The target is an archaeal shikimate kinase.

Target sequence: MKQAGYAYAYGAGTIINAISTWKGAAFGIDLKTEAEVILTDGKKITGYMEEGGDTTLIERSVELTLSRFGSKTGAKVATKSQIPIASGLKSSSAAANATVLATLDALGEKLEPLEVIKIGVQAALDAKVTITGAFDDACASMLGGFVITDNKKKELIKREERDSQVLILAPEKKVLSSGTNVLRSRLIV

Starting minibinder sequence: MLVVIDEDGGNVTLFVIADADAEPYIPEMIEFFRKWLIENYEDLKDIEAEEIPVMIARVRNPGRR

Here is the predicted structure of the unmutated complex.
């Protein structure tokens, strides 16, 4: 047990939202979220995000990882991200993945990538930052490339690598919407 | 080229996913899609195209399969 762990994970963008069909599609990007986890005495798990915001996701990610190995310690977790807030990119999957990996590093433990992803997805569901689990985004974050997933079964259907650049245009000004929080993506070929 | 429009809670994001052979055309693509956003969203018609932040990233390909 190392008492402190460090890791990073990459961001993702969503191509097809899984809210309607439970099938999702996403791509990994070369922007990082870093996580540091320090194991502490007691039972309290305290998160800090350099960019601000609700720390429930990263705290839950630590908690689930510690529980997986029967650890009864507390922890402090801090994250820092290259992924701009309000960019349309899904930074929560990168934060969860990086935090799980950093907690494993602190414990001196390892898990297969799919198991890391599943812990982070459960943390996101527990923190209520996702409806479908965002398994597609989490896979894209951990594995890279383009992924197609079954978010209900938590299965990777297909993964492909293709040399691509992504232009991300994200106006800061909000637009009128239909009044729902459902993500809508439209493919244009 | 694949173009994805993501609308969530009043936030609009446009992802333009382009193969490597499109690299020489990226400046023209940026100008085109900034203008497209302004022309197609009522709430954006009063901003200048240059006010729309653009980030360029690469799809991460670890080289393992």
């Amino acid at each position: 047990m190392k008492q402190a762990g460090y890791a990073y994970a990459y961001g993702a963008g969503t191509i097809i939202n899984a809210i309607s069909t439970w099938k999702g599609a996403a791509f990994g990007i070369d922007l990082k979220t870093e996580a540091e986890v320090i194991l502490t005495d007691g039972k309290k798990i305290t998160g800090y995000m350099e960019e601000g915001g609700d720390t429930t996701l990263i705290e839950r990610s630590v908690e689930l990882t510690l529980s997986r190995f029967g650890s009864k310690t507390g922890a402090k977790v801090a994250t820092k991200s290259q992924i701009p807030i309000a960019s349309g990119l899904k930074s929560s999957s990168a934060a969860a993945n990086a935090t799980v990996l950093a907690t494993l590093d602190a414990l001196g433990e390892k898990l297969e990538p799919l198991e890391v992803i599943k812990i982070g997805v459960q943390a996101a569901l527990d923190a209520k930052v996702t409806i479908t689990g965002a398994f597609d985004d989490a896979c894209a974050s951990m594995l890279g490339g383009f992924v197609i997933t079954d978010n209900k079964k938590k299965e990777l259907i297909k993964r492909e690598e293709r040399d691509s650049q992504v232009l991300i245009l994200a106006p800061e000004k909000k637009v009128l919407s239909s009044g729902t929080n459902v993500l809508r993506s439209r493919l244009i070929v | 080229m694949l173009v994805v429009i993501d609308e969530d809670g009043g936030n609009v994001t446009l992802f333009v996913i382009a193969d490597a052979d499109a690299e020489p055309y990226i400046p023209e693509m940026i100008e085109f899609f900034r203008k497209w956003l302004i022309e197609n969203y009522e709430d954006l018609k009063d901003i200048e195209a240059e006010e729309i932040p653009v980030m360029i990233a690469r799809v991460r390909n670890p080289g393992r399969r």

All structures and effects here are computed rather than measured, with each effect obtained by comparing predicted interfaces.

The first design makes the mutation Val59His in a binder loop, where valine lies against target Phe27, Gly145, Phe146 and Ser164. The change is computed to be unfavorable, and the starting sequence remains the incumbent. Histidine keeps these neighbors, reaches target Arg162 and hydrogen-bonds to the backbone of target Gly28, but binder Asn61 loses its bond to Arg162. A larger, polar ring may suit this partly aromatic site less well than a compact hydrocarbon.

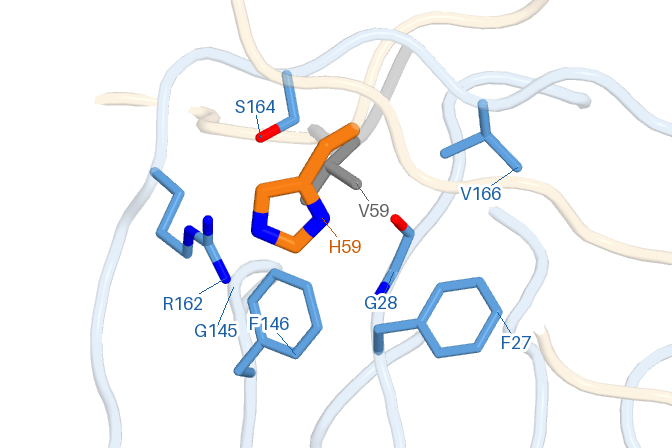
Val59His near target Phe27, Gly28, Phe146 and Arg162, with the old side chain in gray, the new one in orange and target residues in blue. Only one of the repeated predictions is pictured each time, with dashes for its possible hydrogen bonds; the description keeps to bonds found in a majority of the models.

Tyr41Arg+Arg60Lys alters two binder loops. Tyr41 touches target Val175, while Arg60 rests against target Tyr10 and Ile29 and forms backbone bonds with Gly28 and Gly145. The pair is computed to be neutral and is not kept. Arg41 finds no stable partner, whereas Lys60 preserves the arginine's contacts and adds packing with target Gly28 and Gly144. The guanidinium group at position 60 therefore appears dispensable.

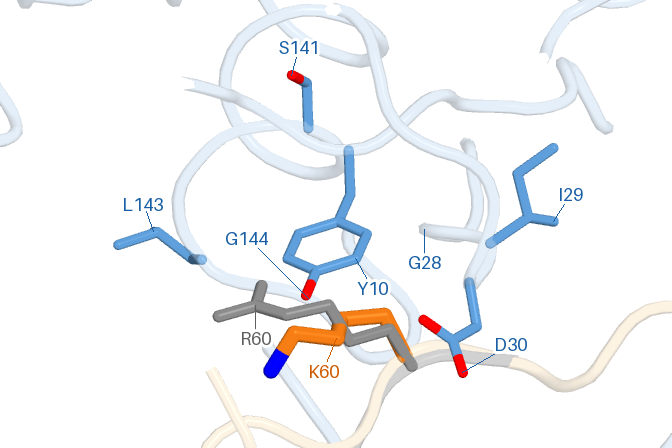
Arg60Lys beside target Tyr10, Gly28, Ile29 and Gly144.

In Phe15Tyr+Asp19Asn, the original Phe15 projects from the binder's second strand onto target Phe27, Gly88, Leu89, Val166 and Ile168, and Asp19 forms a salt bridge with target Arg162. The computed effect is negligible, so the incumbent stays. Tyrosine retains most of the packing and hydrogen-bonds to the Gly88 backbone, while uncharged Asn19 gives up the salt bridge. Either both changes matter little or they offset each other.

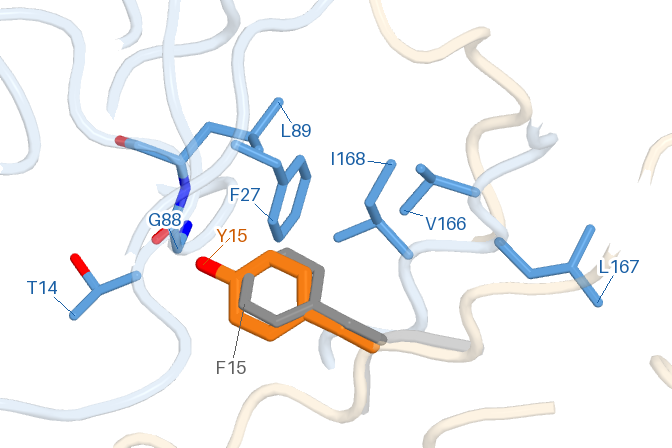
Phe15Tyr among target Phe27, Gly88, Leu89, Val166 and Ile168.

Leu2Phe+Asp46Glu replaces a first-strand leucine that meets target Ile15 and Leu187, and a loop aspartate paired with target Lys173. This design is computed to be neutral and is set aside. Phe2 additionally reaches target Phe146, and Glu46 keeps the salt bridge. Each mutation conserves the chemistry of its site, which probably explains the tolerance.

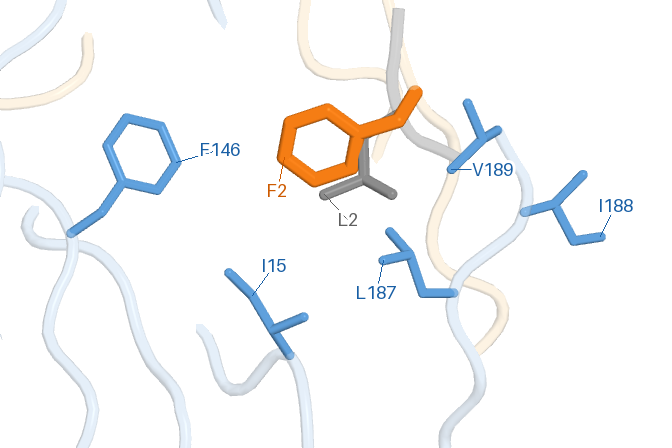
Leu2Phe next to target Ile15, Phe146 and Leu187.

Val12Ile enlarges a second-strand residue in contact with target Val175. No appreciable effect is computed, and valine is retained. Isoleucine touches the same residue, so its extra carbon apparently finds nothing new to cover.

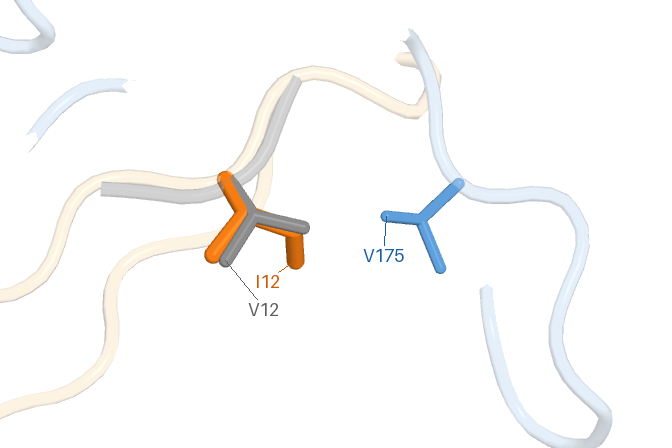
Val12Ile facing target Val175.

Binder Asp43 lies against target Val175 and hydrogen-bonds with Lys173 and the backbone of Leu176. Its mutation, Asp43Ser, is computed to be neutral and is not adopted. Serine keeps the Lys173 bond and gains one to the backbone of target Lys174, while letting go of Val175 and Leu176. A small polar group seems sufficient here.

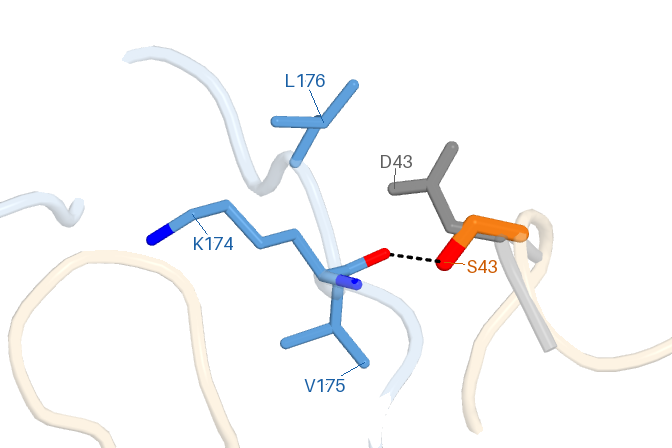
Asp43Ser alongside target Lys174, Val175 and Leu176.

Leu2Met+Gly9Asp revisits the leucine beside target Ile15 and Leu187, and changes a loop glycine whose backbone bonds to target Lys174. Again the computed outcome is neutral, leaving the incumbent in place. Methionine makes the same contacts as leucine, and Asp9 adds a salt bridge to Lys174. Ion pairs on flexible loops often contribute little because water competes for both charges, which may apply here.

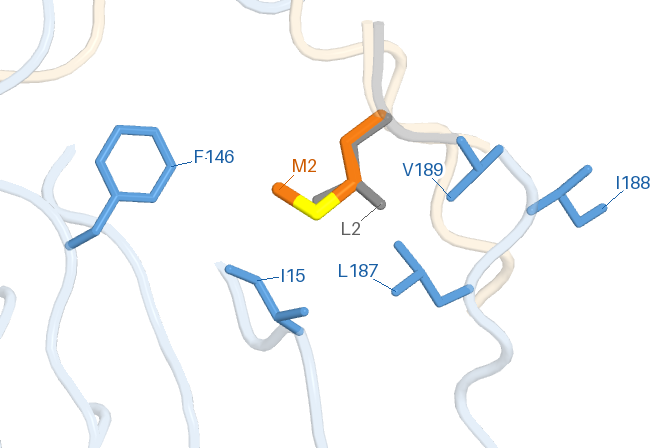
Leu2Met near target Ile15, Phe146 and Leu187.

The next design is Ile17Phe+Gly63Ser. Ile17, on the binder's second strand, contacts target Phe27, Phe146 and Val166, and the Gly63 backbone bonds to target Glu161. The combination is computed to be favorable and becomes the incumbent. Phe17 occupies the same site, where its ring may fit the two target aromatics more fully, and Ser63 adds a side-chain hydrogen bond to Glu161. The gain comes despite binder Asp19 and Ala20 losing their bonds to target Arg162 and Asp163, and cannot be assigned to either mutation alone.

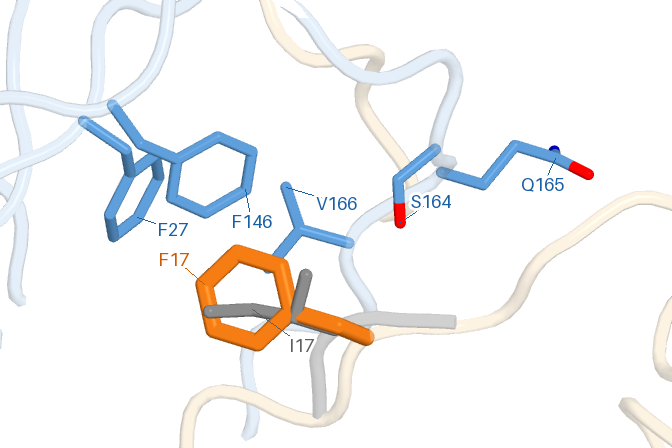
Ile17Phe against target Phe27, Phe146 and Val166.

Glu7Asp+Phe17Trp shortens a first-strand glutamate that only grazes target Val182 and Leu183 in the incumbent, and enlarges the ring beside target Phe27, Phe146 and Val166. The result is computed to be strongly unfavorable, and both mutations are discarded. Asp7 touches target Leu183 and forms a backbone bond with Arg184, while Trp17 extends to target Ile15. These added contacts do not explain the decline. The indole may be too bulky, or aspartate, a poor strand former, may strain the first strand.

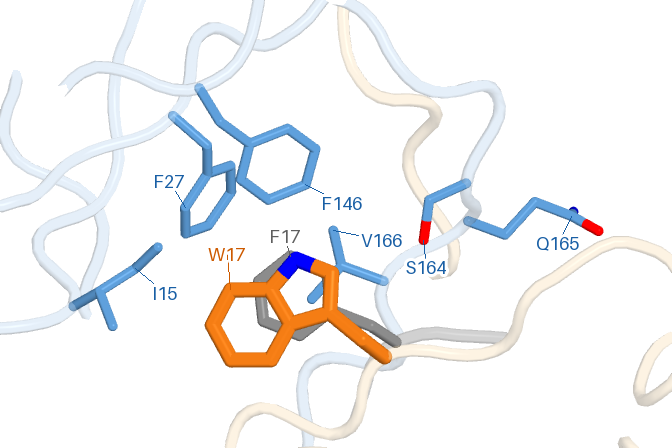
Phe17Trp among target Ile15, Phe27, Phe146 and Val166.

Tyr41Leu+Leu44Phe changes two loop residues that touch target Val175, with Leu44 also meeting Pro171 and Lys173. Together they are computed to be neutral and are not carried forward. Leu41 has no lasting contact, and Phe44 trades Val175 for target Glu172. Binder Gly10 and Val12 also release Val175, while binder Asp43 and Glu51 gain salt bridges with target Lys173 and Lys174. This target loop seems to accept alternative arrangements.

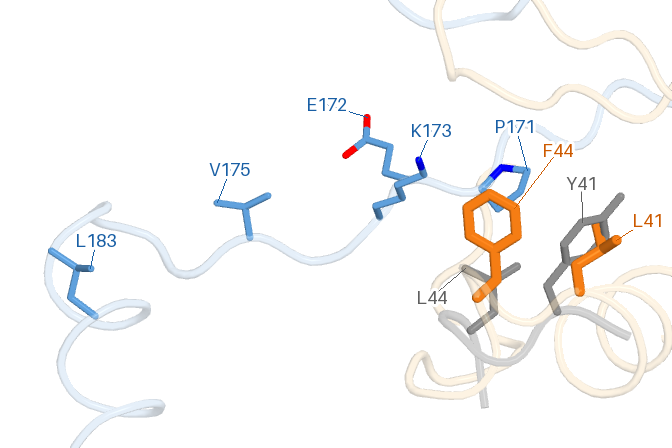
Tyr41Leu+Leu44Phe near target Pro171, Glu172, Lys173 and Val175.

In Gly10Ile+Ile47Val, the glycine forms a backbone bond with target Val175, and the isoleucine only brushes target Lys173. The computed difference is negligible, and the incumbent holds. Ile10 keeps the bond and leans on target Lys174 and Leu176, and Val47 settles against Lys173. Lost contacts of binder Val3 with target Ile188 and binder Gly9 with Lys174 may cancel these additions.

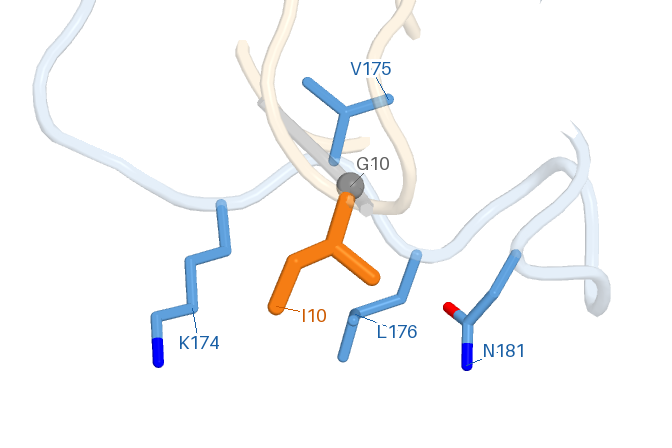
Gly10Ile beside target Lys174, Val175 and Leu176.

Ile5Gln+Glu7Leu alters the first strand, where Ile5 rests on target Arg186 and Glu7 sits at the fringe of Val182 and Leu183. This pair is also computed to be neutral and is dropped. Neither new residue holds a steady target contact, suggesting that the original side chains contribute little.

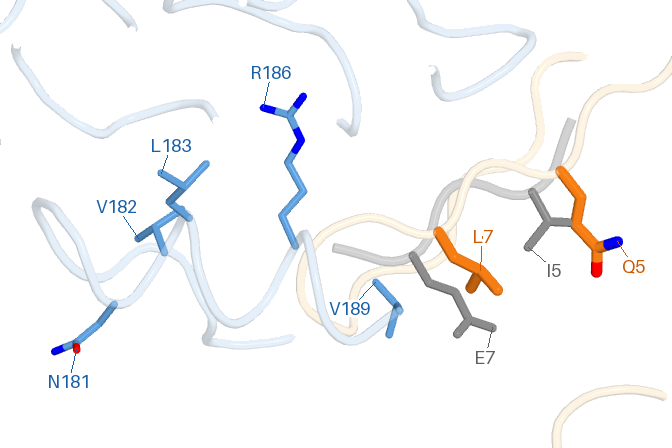
Ile5Gln+Glu7Leu near target Val182, Leu183 and Arg186.

Gly9Phe+Phe15Met replaces the glycine bonded to target Lys174 and the ring now surrounded by target Gly13, Phe27, Leu89, Val166 and Ile168. The design is computed to be neutral, so neither mutation is retained. Phe9 makes only glancing contact, and Met15 keeps Phe27, Val166 and Ile168. Taken with the earlier tyrosine, this suggests that position 15 accepts various large, mostly nonpolar side chains.

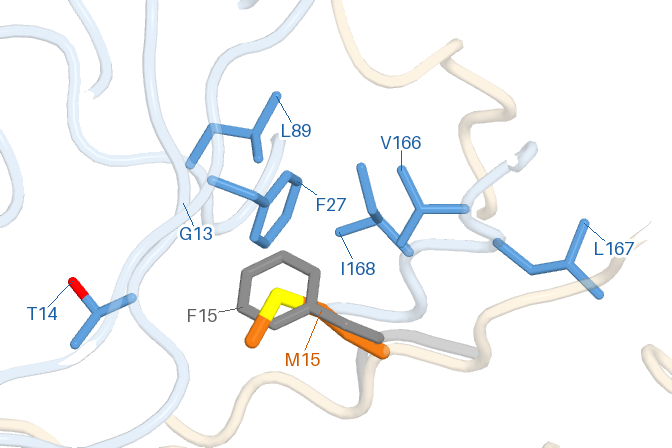
Phe15Met among target Phe27, Leu89, Val166 and Ile168.

Arg60Tyr is tested alone. In the incumbent, the arginine contacts target Tyr10, Ile29 and Asp30, with backbone bonds to Gly28 and Gly145. The mutation is computed to be favorable and passes into a new incumbent. Tyrosine preserves these interactions and also covers target Gly28 and Gly144. Lysine reached both glycines without benefit, albeit alongside Tyr41Arg, so the advantage may come from a rigid, flat ring lying on exposed backbone.

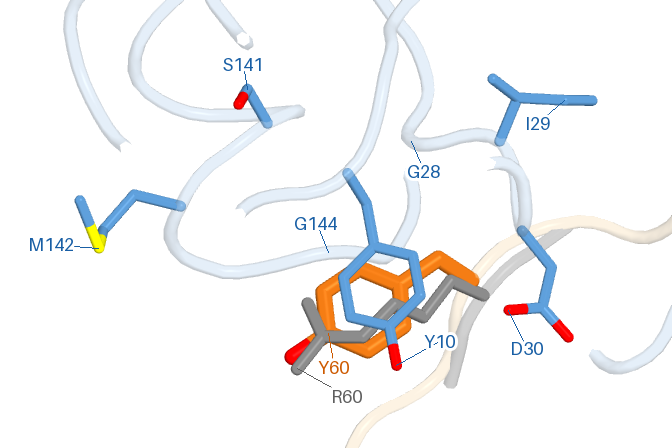
Arg60Tyr against target Tyr10, Gly28, Ile29, Asp30 and Gly144.

Val4Tyr replaces a first-strand valine that touches target Ile15. The effect is computed to be unfavorable, and valine stays. Tyrosine hydrogen-bonds to the Ile15 backbone and reaches target Ser185, but binder Ile5 loses its backbone bond to target Arg186 and its contact with Ile188, and binder Asp6 loses its bond to Ser185. The large ring probably pries the paired strands apart.

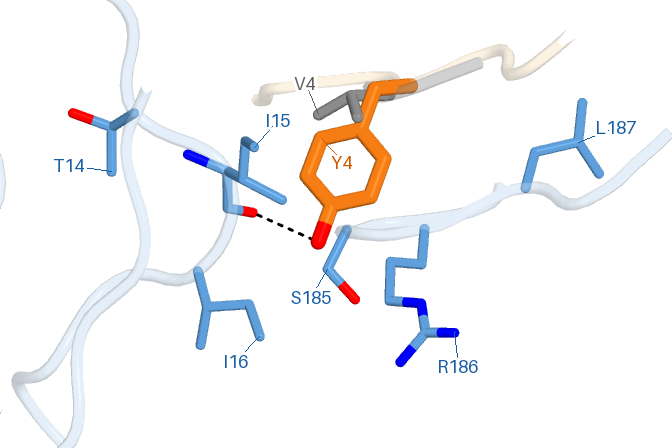
Val4Tyr near target Ile15, Ser185 and Arg186.

Phe17Ile+Met55Glu restores isoleucine beside target Phe27, Phe146 and Val166, and replaces a third-strand methionine that contacts target Leu31, Pro84 and Ile168. The combination is computed to be unfavorable and is rejected. Ile17 keeps the same neighbors, whereas Glu55 holds Ile168 but loses Leu31 and Pro84. A carboxylate plausibly suits this nonpolar patch poorly, although removal of the Phe17 ring could also account for the decline.

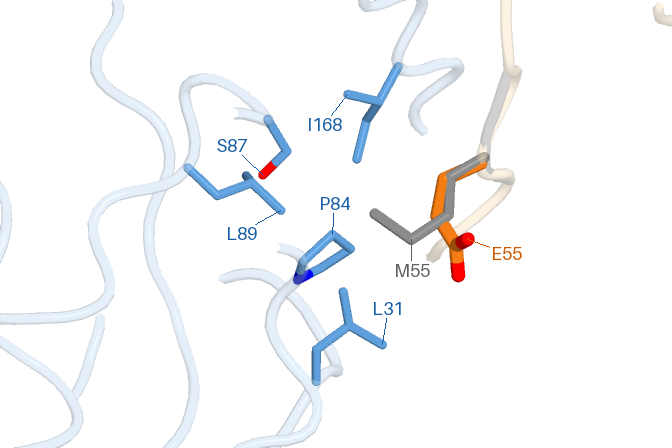
Met55Glu near target Leu31, Pro84 and Ile168.

The best design overall carries Ile17Phe+Arg60Tyr+Gly63Ser. It is computed to be favorable relative to the start, and its interface is predicted with confidence.

Final sequence: MLVVIDEDGGNVTLFVFADADAEPYIPEMIEFFRKWLIENYEDLKDIEAEEIPVMIARVYNPSRR

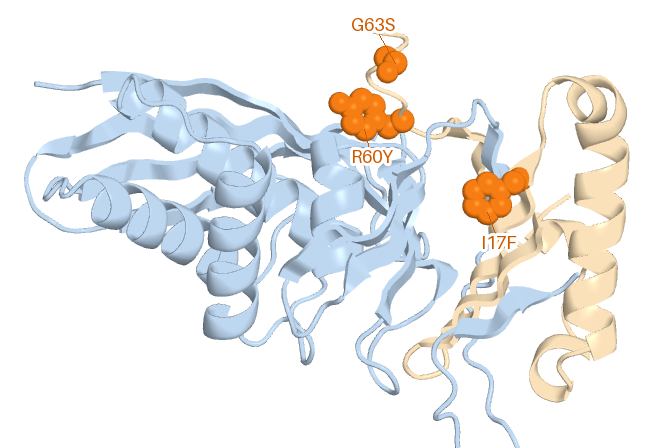
The final complex, with the target in pale blue, the binder in pale orange and side chains that differ from the start as orange spheres.

For this target, the predictions favor a binder whose strands pair with the target backbone, the second and third along Gln165 to Leu169 and the first along Arg184 to Ile188. Nonpolar side chains line this framework. On the binder, the preferred choices are a large hydrophobic residue at 15, methionine at 55, compact valines at 4 and 59, and tyrosine at 60 over the target's glycine-rich surface. Phenylalanine at 17, facing target Phe27 and Phe146, is favored in combination with serine at 63, which bonds to target Glu161.

Additional salt bridges or packing around target Lys173 to Leu176 bring no predicted gain. The predictions argue against tyrosine at binder position 4 and histidine at 59, despite their new hydrogen bonds. They also caution against tryptophan at 17, aspartate at 7 and glutamate at 55, although each was tested only alongside another mutation.